# Side-chain swaps in a minibinder against an archaeal SRPBCC protein

A lysine on a loop near the C terminus stands out in the binding site of this target, an archaeal SRPBCC family protein. In the starting model, the 69-residue minibinder surrounds it with salt bridges, packing and a hydrogen bond to its backbone. All structures here are computational predictions, and the outcomes are calculated from their interfaces rather than measured.

Target sequence: MPKVDIKMDIEAPPKTIYDILMNDELESIWNLTVHENINIGEKKWSVKSTVGDLTSTRIEEVENKRITFDIEGSIFKKLGYIMTIKGDITEVCGWGEFDDEKNRSILEKAGDILLRCLKRFSEFIEDGGIPEDFNKKELSVVTP

Starting binder sequence: SVKEKKRILRILRILVNIIAFIELRRVVENSSEEDEEETDEKAIELFRKWVDIYEKLDEIEEKVDEEEQ

Folding the sequences together gives this model.
């Protein structure tokens, strides 16, 4: 099964990033690609996203290291995050499994934008920001 | 009716998702490798536009829900 991954260096400890990712209710605040998350069961969410409505189930949680989701109703079949300490920063690998190789370039671009959003929000939180003050639409092309 | 309006809104959200995917594909497939920064700008602008559209649809749905009350 084809797999895509994008890596992003984030100036925050793994715990900050992990805690954000474990709080699915926050996702629409920081993720430009997600409009709404609705809890529909244990570790299961109905997600309104730019690529359509999907269902995610969190199937793996390794504290401060990685998270994996099973996805239904999307061109992705699995999505995940891996956090690796690199000195004072965390390298986050966002990865996805999908069926159709024709979608690779689109998924790479969407994944990159998602990780830029995560970086921006994680660093905002680490600097003492509160979620209510965050405007995800202020995402910039300028690489941090 | 409220039910009919909500059904129409659901159909509209599906159509918006389809259009969003098609537009993103066009930006990515028409991009020049030399101008990767310009491609990123176009993609981010598309996502901002889609957030704005979804917010407007949410406002309309909220007004429809108020009609039920």
């Amino acid at each position: 099964m084809p797999k895509v991954d994008i890596k992003m260096d984030i100036e925050a400890p793994p715990k900050t990033i992990y805690d954000i990712l474990m709080n699915d209710e926050l996702e629409s605040i920081w993720n430009l690609t997600v409009h709404e998350n609705i809890n529909i069961g244990e570790k299961k969410w109905s997600v309104k996203s730019t690529v359509g409505d999907l269902t995610s189930t969190r199937i793996e949680e390794v504290e401060n290291k990685r998270i994996t989701f099973d996805i239904e109703g999307s061109i992705f079949k699995k999505l995940g995050y891996i956090m690796t300490i690199k000195g004072d920063i965390t390298e986050v690998c966002g990865w996805g499994e999908f069926d159709d190789e024709k979608n690779r370039s689109i998924l790479e671009k969407a994944g990159d934008i998602l990780l830029r959003c995560l970086k921006r929000f994680s660093e905002f939180i680490e600097d003492g920001g509160i979620p209510e003050d965050f405007n995800k639409k202020e995402l910039s092309v300028v690489t941090p | 009716s409220v039910k009919e309006k909500k059904r129409i809104l659901r159909i509209l959200r599906i159509l918006v998702n389809i259009i969003a995917f098609i537009e993103l594909r066009r930006v990515v497939e028409n991009s020049s490798e030399e101008d990767e920064e310009e491609t990123d700008e176009k993609a981010i602008e598309l996502f901002r536009k889609w957030v704005d559209i979804y917010e407007k649809l949410d406002e309309i749905e909220e007004k429809v829900d108020e009609e039920e009350q």

That lysine is the target's K137. The site also includes a target helix bearing I106, K109, I113 and R116, and strands and loops around H35 and T50. The binder meets these with helices 1 and 2. Swaps always refer to the binder, and each variant is compared with the baseline, the best design up to that point.

## Contacts across both binder helices

The first variant is A20D+R25Y+D40E+E55D. On helix 1, A20 grazes the target's T50 and R25 hydrogen-bonds to its N103. On helix 2, D40 forms salt bridges with the target's K109 and R116, and E55 with its K137. Computed binding goes down sharply, and no reliable complex emerges. Both acidic swaps keep their charge but alter its reach, while A20D may bury a carboxylate. Any of the swaps could be responsible.

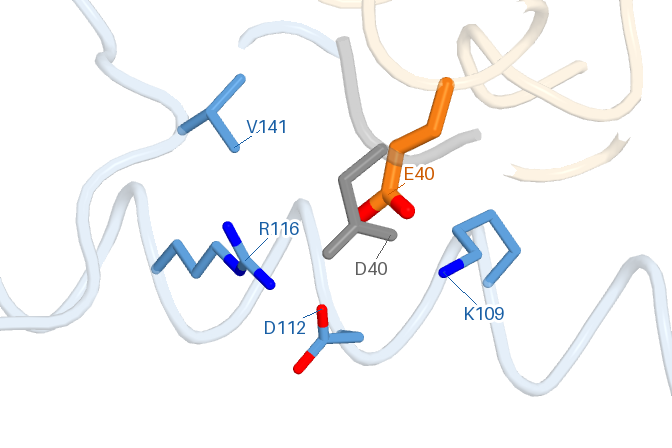
D40E, laid onto the earlier pose, is shown near K109, D112, R116 and V141, with the old side chain gray, the new one orange and target residues blue. These views use one predicted model apiece and draw its polar contacts as dashes; a bond that most other predictions lack is treated as absent in the text.

In N17D+F21L+R48M+Y54F, the original N17 lies against the target's G52, F21 against I75 and I106, and Y54 against H35. Binder R48 packs against the target's K137 and hydrogen-bonds to the backbone of K137 and L139. This variant scores far below the baseline, with no dependable placement. Methionine cannot donate arginine's hydrogen bonds, a plausible cost that cannot be separated from the other changes.

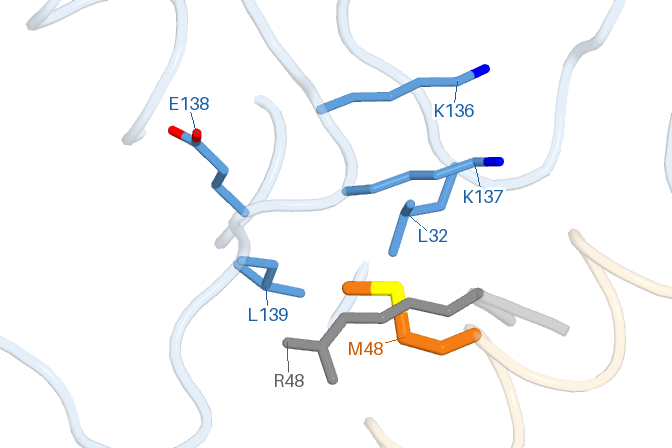
R48M is shown with target residues L32 and K136 to L139.

L24I+I44F alters two hydrophobic contacts: L24 with the target's I106, and I44 with its I113, L139 and V141. The modelled interface deteriorates severely and its geometry becomes uncertain. Branching near the backbone at 24 or a bulky ring at 44 may fit poorly. The starting design remains the baseline.

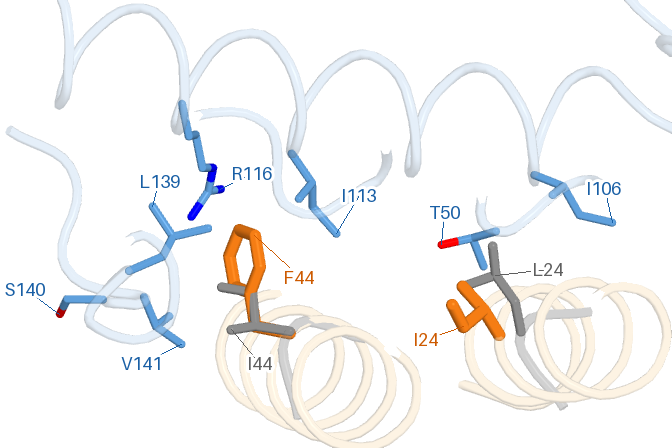
L24I+I44F is laid onto the earlier pose near target residues I106, I113, L139 and V141.

L24F changes that same leucine alone, again at the contact with the target's I106. Predicted affinity increases, making this the baseline. The phenylalanine keeps I106 and reaches the target's K109 and A110, probably covering more nonpolar surface on that helix. The gain comes despite lost packing elsewhere, from binder N17, F21 and A43 to target G52, I106 and K109, respectively.

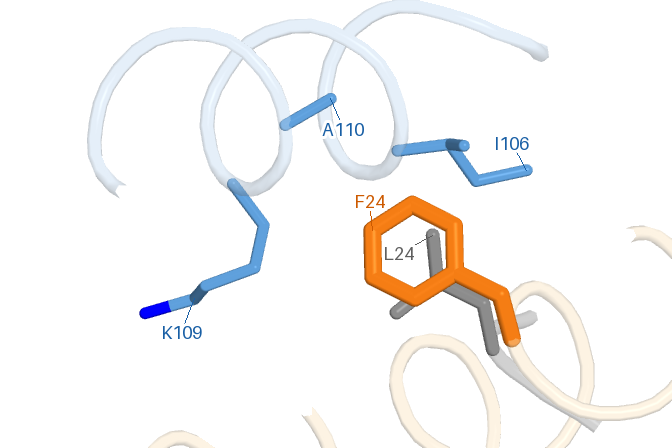
L24F is shown beside target residues I106, K109 and A110.

## The target's loops and neighbouring strands

N17T+V51L replaces an asparagine that only skims the target's S49 to D53 stretch and a valine that rests on its K136 and K137. Computed binding goes up, and both swaps are carried forward. T17 packs against the target's T50, while L51 adds its L32 and H35 to the lysine contacts. Binder W50 also gains the target's H35 and S49, though I44 loses V141. The longer leucine may fill the space between the loops better, but threonine could also contribute.

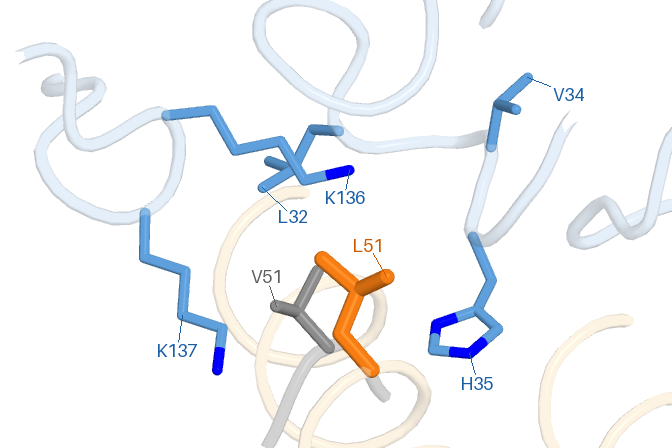
V51L is shown among target residues L32, V34, H35, K136 and K137.

E37D shortens a helix 2 side chain lying against the target's V141. Predicted affinity is essentially unchanged, and the baseline stands. Aspartate keeps the contact, suggesting that the extra length matters little here.

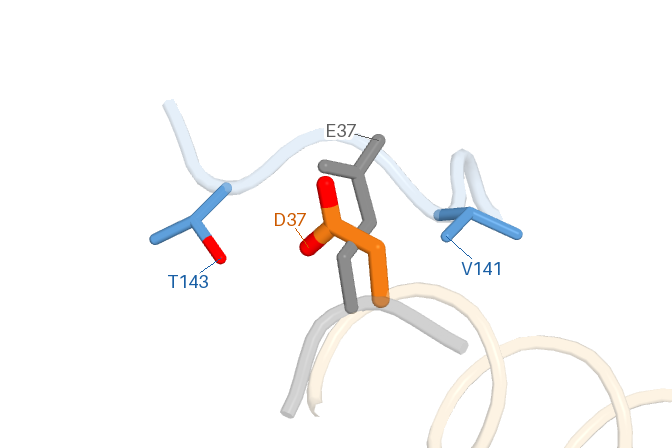
E37D is shown near target residues V141 and T143.

F21S removes a helix 1 ring that now touches the target's V51, I75 and I106. The variant scores level with the baseline and is not adopted. Serine gives up that packing but hydrogen-bonds to the backbone of the target's T50, which may compensate.

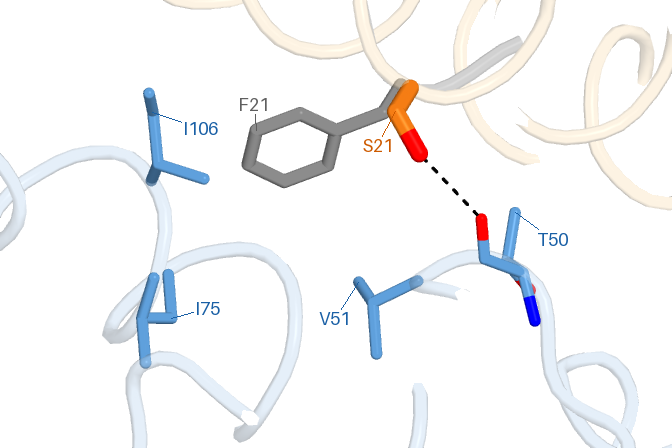
F21S is shown with target residues T50, V51, I75 and I106.

Y54M replaces the helix 2 tyrosine resting on the target's H35. The modelled interface improves, and the swap joins the baseline. Methionine retains H35, and binder W50 gains contact with the target's K48. A flexible chain may settle against these strands more easily than a ring, leaving its neighbour room to pack.

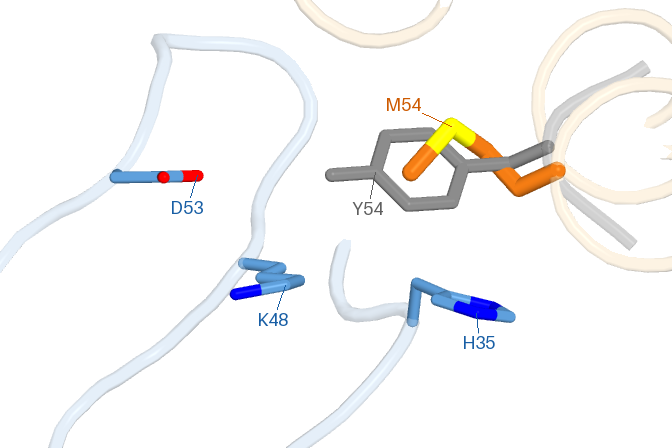
Y54M is shown near target residues H35, K48 and D53.

## The target helix and the strand-side patch

V28L+E36K involves V28, which sits against the target's S105, I106 and K109, and binder E36, which has only a glancing contact with K109. Predicted affinity decreases steeply, and the binder has no trustworthy position. Leucine might crowd the target helix, or the new lysine might repel K109. Neither swap is kept.

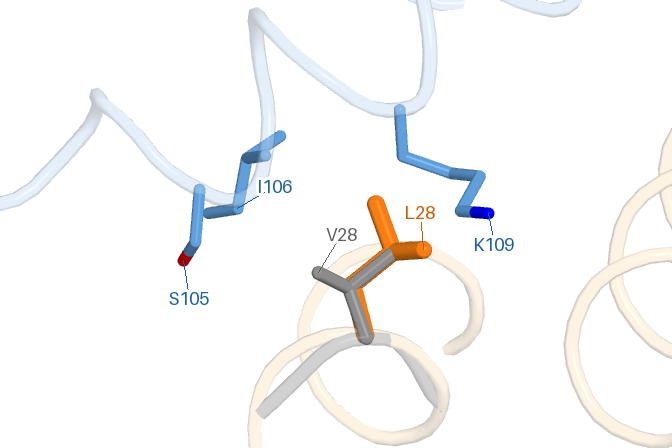
V28L is laid onto the earlier pose beside target residues S105, I106 and K109.

In R13Y+E41R+A43V+W50Y, the original R13 has no stable partner, E41 touches the target's V141 and A43 brushes its I113. W50 spreads over target residues T33 to H35 and K48 to T50. The combination scores above the baseline and replaces it. Y13 now packs against the target's K48, R41 keeps V141, and V43 meets K109. Y50 covers the target's H35, S49 and T50 and hydrogen-bonds to the S49 backbone. Binder T17 and M54 gain the target's G52 and K48, while F21 loses its V51. The added packing may help, although no single swap can be credited.

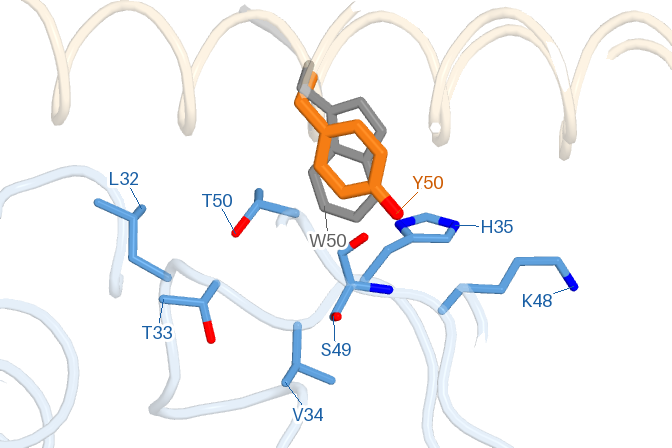
W50Y is shown with target residues L32 to H35 and K48 to T50.

## The binder loop and helix 2

S31A changes a binder loop residue with no lasting target contact. Computed binding holds steady, so the baseline is retained. Alanine finds no partner either, as expected away from the interface.

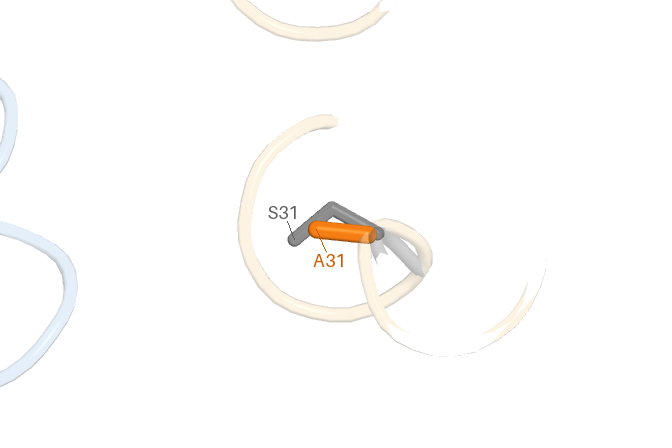
S31A is shown with no target residue close enough to draw.

E33K+E34M+L46I+Y50W changes noncontacting residues in the binder loop and helix 2, along with the tyrosine that lies on the target's H35, S49 and T50. The modelled interface is about as good as before, and the swaps are dropped. K33, M34 and I46 stay clear of the target. Tryptophan recovers its broad footprint without the S49 hydrogen bond, and binder R25 loses its bond to the target's N103. Packing may offset these losses, and the result suggests that tyrosine was not essential to the earlier gain.

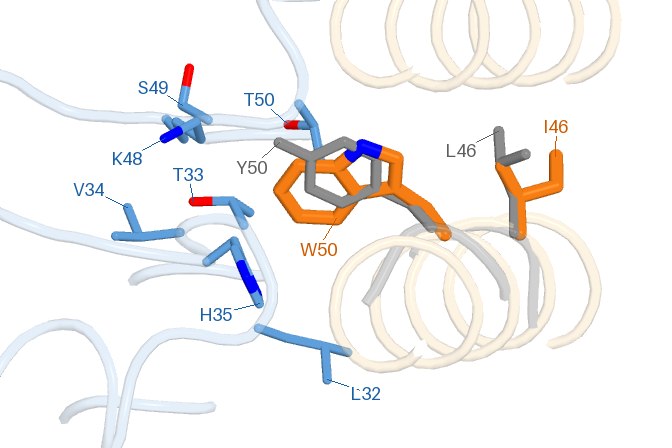
Y50W+L46I is shown near target residues L32 to H35 and K48 to T50.

E37Q+Y50F+L51H+D52W again replaces that tyrosine. It also changes E37, now just skimming the target's V141 and V142; L51, against its L32, H35, K136 and K137; and D52, salt-bridged to K137. Predicted affinity barely moves, leaving the baseline in place. Q37 and H51 hydrogen-bond to the backbone of the target's V142 and L32, respectively, and H51 keeps leucine's packing partners. F50 packs without the S49 bond, and W52 has no stable contact. The new polar contacts may balance the lost ones.

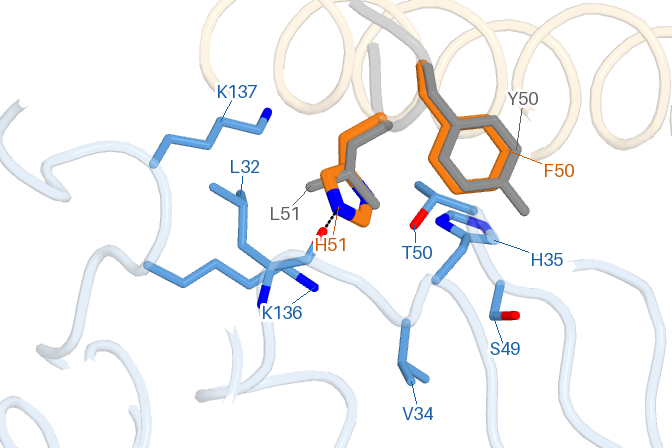
L51H+Y50F is shown among target residues L32, H35, S49, T50, K136 and K137.

## Contacts at the target's lysines

F24M+E55R replaces the ring lying on the target's V51, I106, K109 and A110, and the glutamate paired with its K137. Computed binding goes down drastically, with no credible docked arrangement, and the baseline is kept. Arginine puts a positive charge near K137, and methionine lacks the ring's broad face. Either could explain the drop.

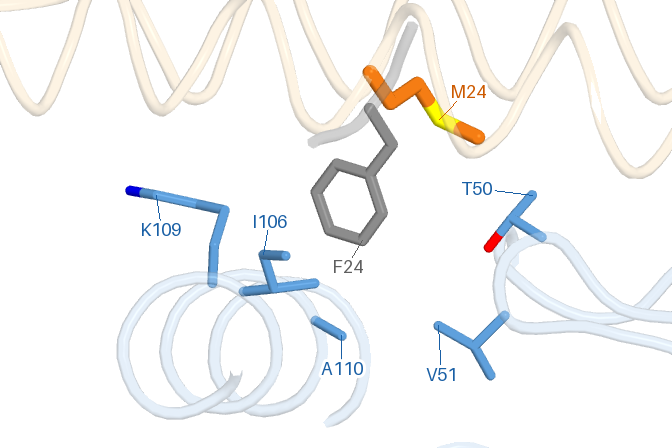
F24M is laid onto the earlier pose near target residues T50, V51, I106, K109 and A110.

## The binder loop and the H35 patch

E34F swaps a binder loop glutamate that has no persistent target partner. It scores alongside the baseline and is set aside. The ring also stays out of contact, so its hydrophobic surface apparently adds nothing.

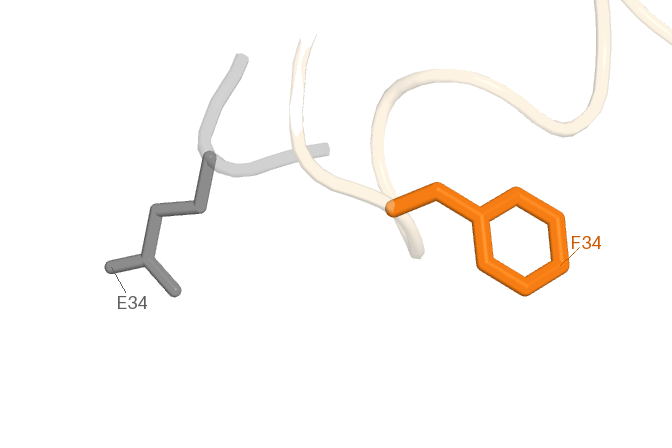
E34F is shown with the old binder laid onto the new pose and no target residue close enough to draw.

Y50T shrinks the side chain that covers the target's H35, S49 and T50 and bonds to the S49 backbone. There is no clear change in predicted affinity, and tyrosine stays. Threonine touches only the target's T50, and binder F47, L51 and M54 each lose some packing. However, binder R10 gains a salt bridge with the target's D53, and T17 gains its T50 and V51, so helix 1 may make up the difference.

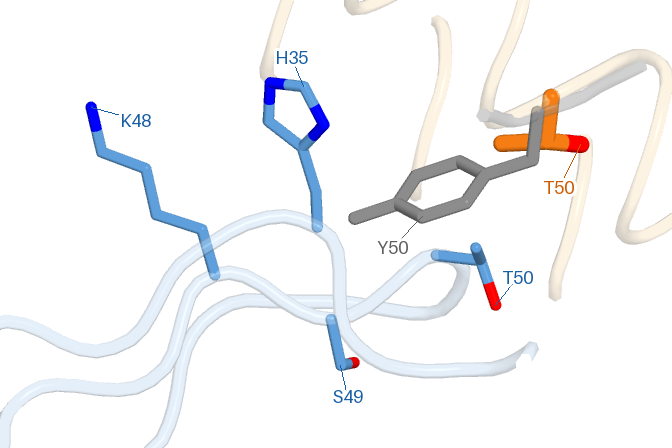
Y50T is shown with target residues H35, K48, S49 and T50.

M54F replaces the methionine lying against the target's H35 and K48. The variant scores far below the baseline. Phenylalanine touches the target's H35 and T50 but not K48, and binder Y50 loses both H35 and its bond to the S49 backbone. A rigid ring probably crowds this patch, consistent with methionine also outscoring tyrosine, though the contacts do not fully explain the size of the drop.

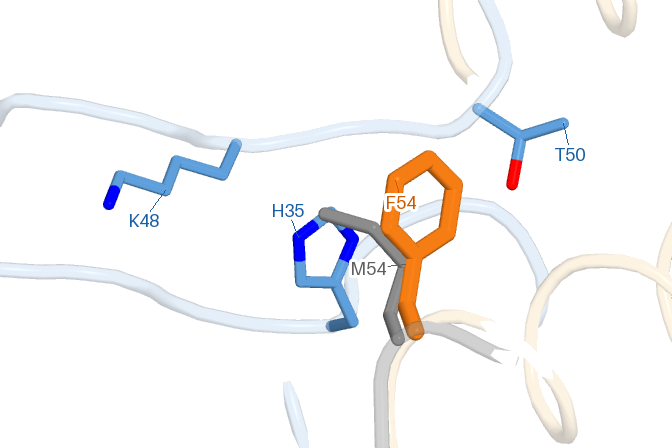
M54F is shown near target residues H35, K48 and T50.

## What the target wants from a binder

The best design carries R13Y+N17T+L24F+E41R+A43V+W50Y+V51L+Y54M. Its computed binding is far above that of the start, and its interface is predicted with confidence.

Final binder sequence: SVKEKKRILRILYILVTIIAFIEFRRVVENSSEEDEEETDRKVIELFRKYLDIMEKLDEIEEKVDEEEQ

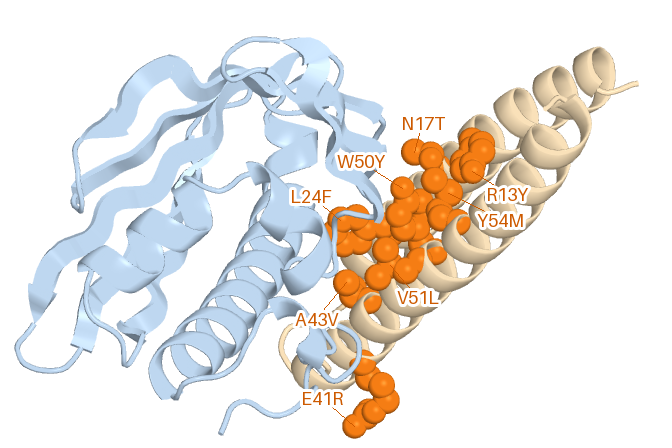
The final complex is shown with the target pale blue, the binder pale orange and side chains that differ from the start as orange spheres.

The predictions most directly favor phenylalanine at binder position 24, over the target's I106, K109 and A110, and flexible methionine at 54, beside its H35 and K48. They support Y13, T17, V43 and L51 only as parts of combinations. Hydrophobic packing also comes from binder V28 on the target helix, I44 near I113, L139 and V141, and F47 near L32 and I113, none of which was changed alone.

The favored polar pattern places acidic D40 against the target's K109 and R116, acidic D52 and E55 near its K137, and R48 against that loop's backbone. D52 can be lost alongside other swaps. Positions 21, 37 and 50 tolerate varied side chains, and the tested loop swaps offer no predicted benefit.

The clearest thing to avoid is an aromatic ring at 54. The models also counsel caution with larger side chains at 28 and 44, changes to D40, R48 or E55, and new positive charge facing the target's lysines, although that evidence comes only from combined swaps.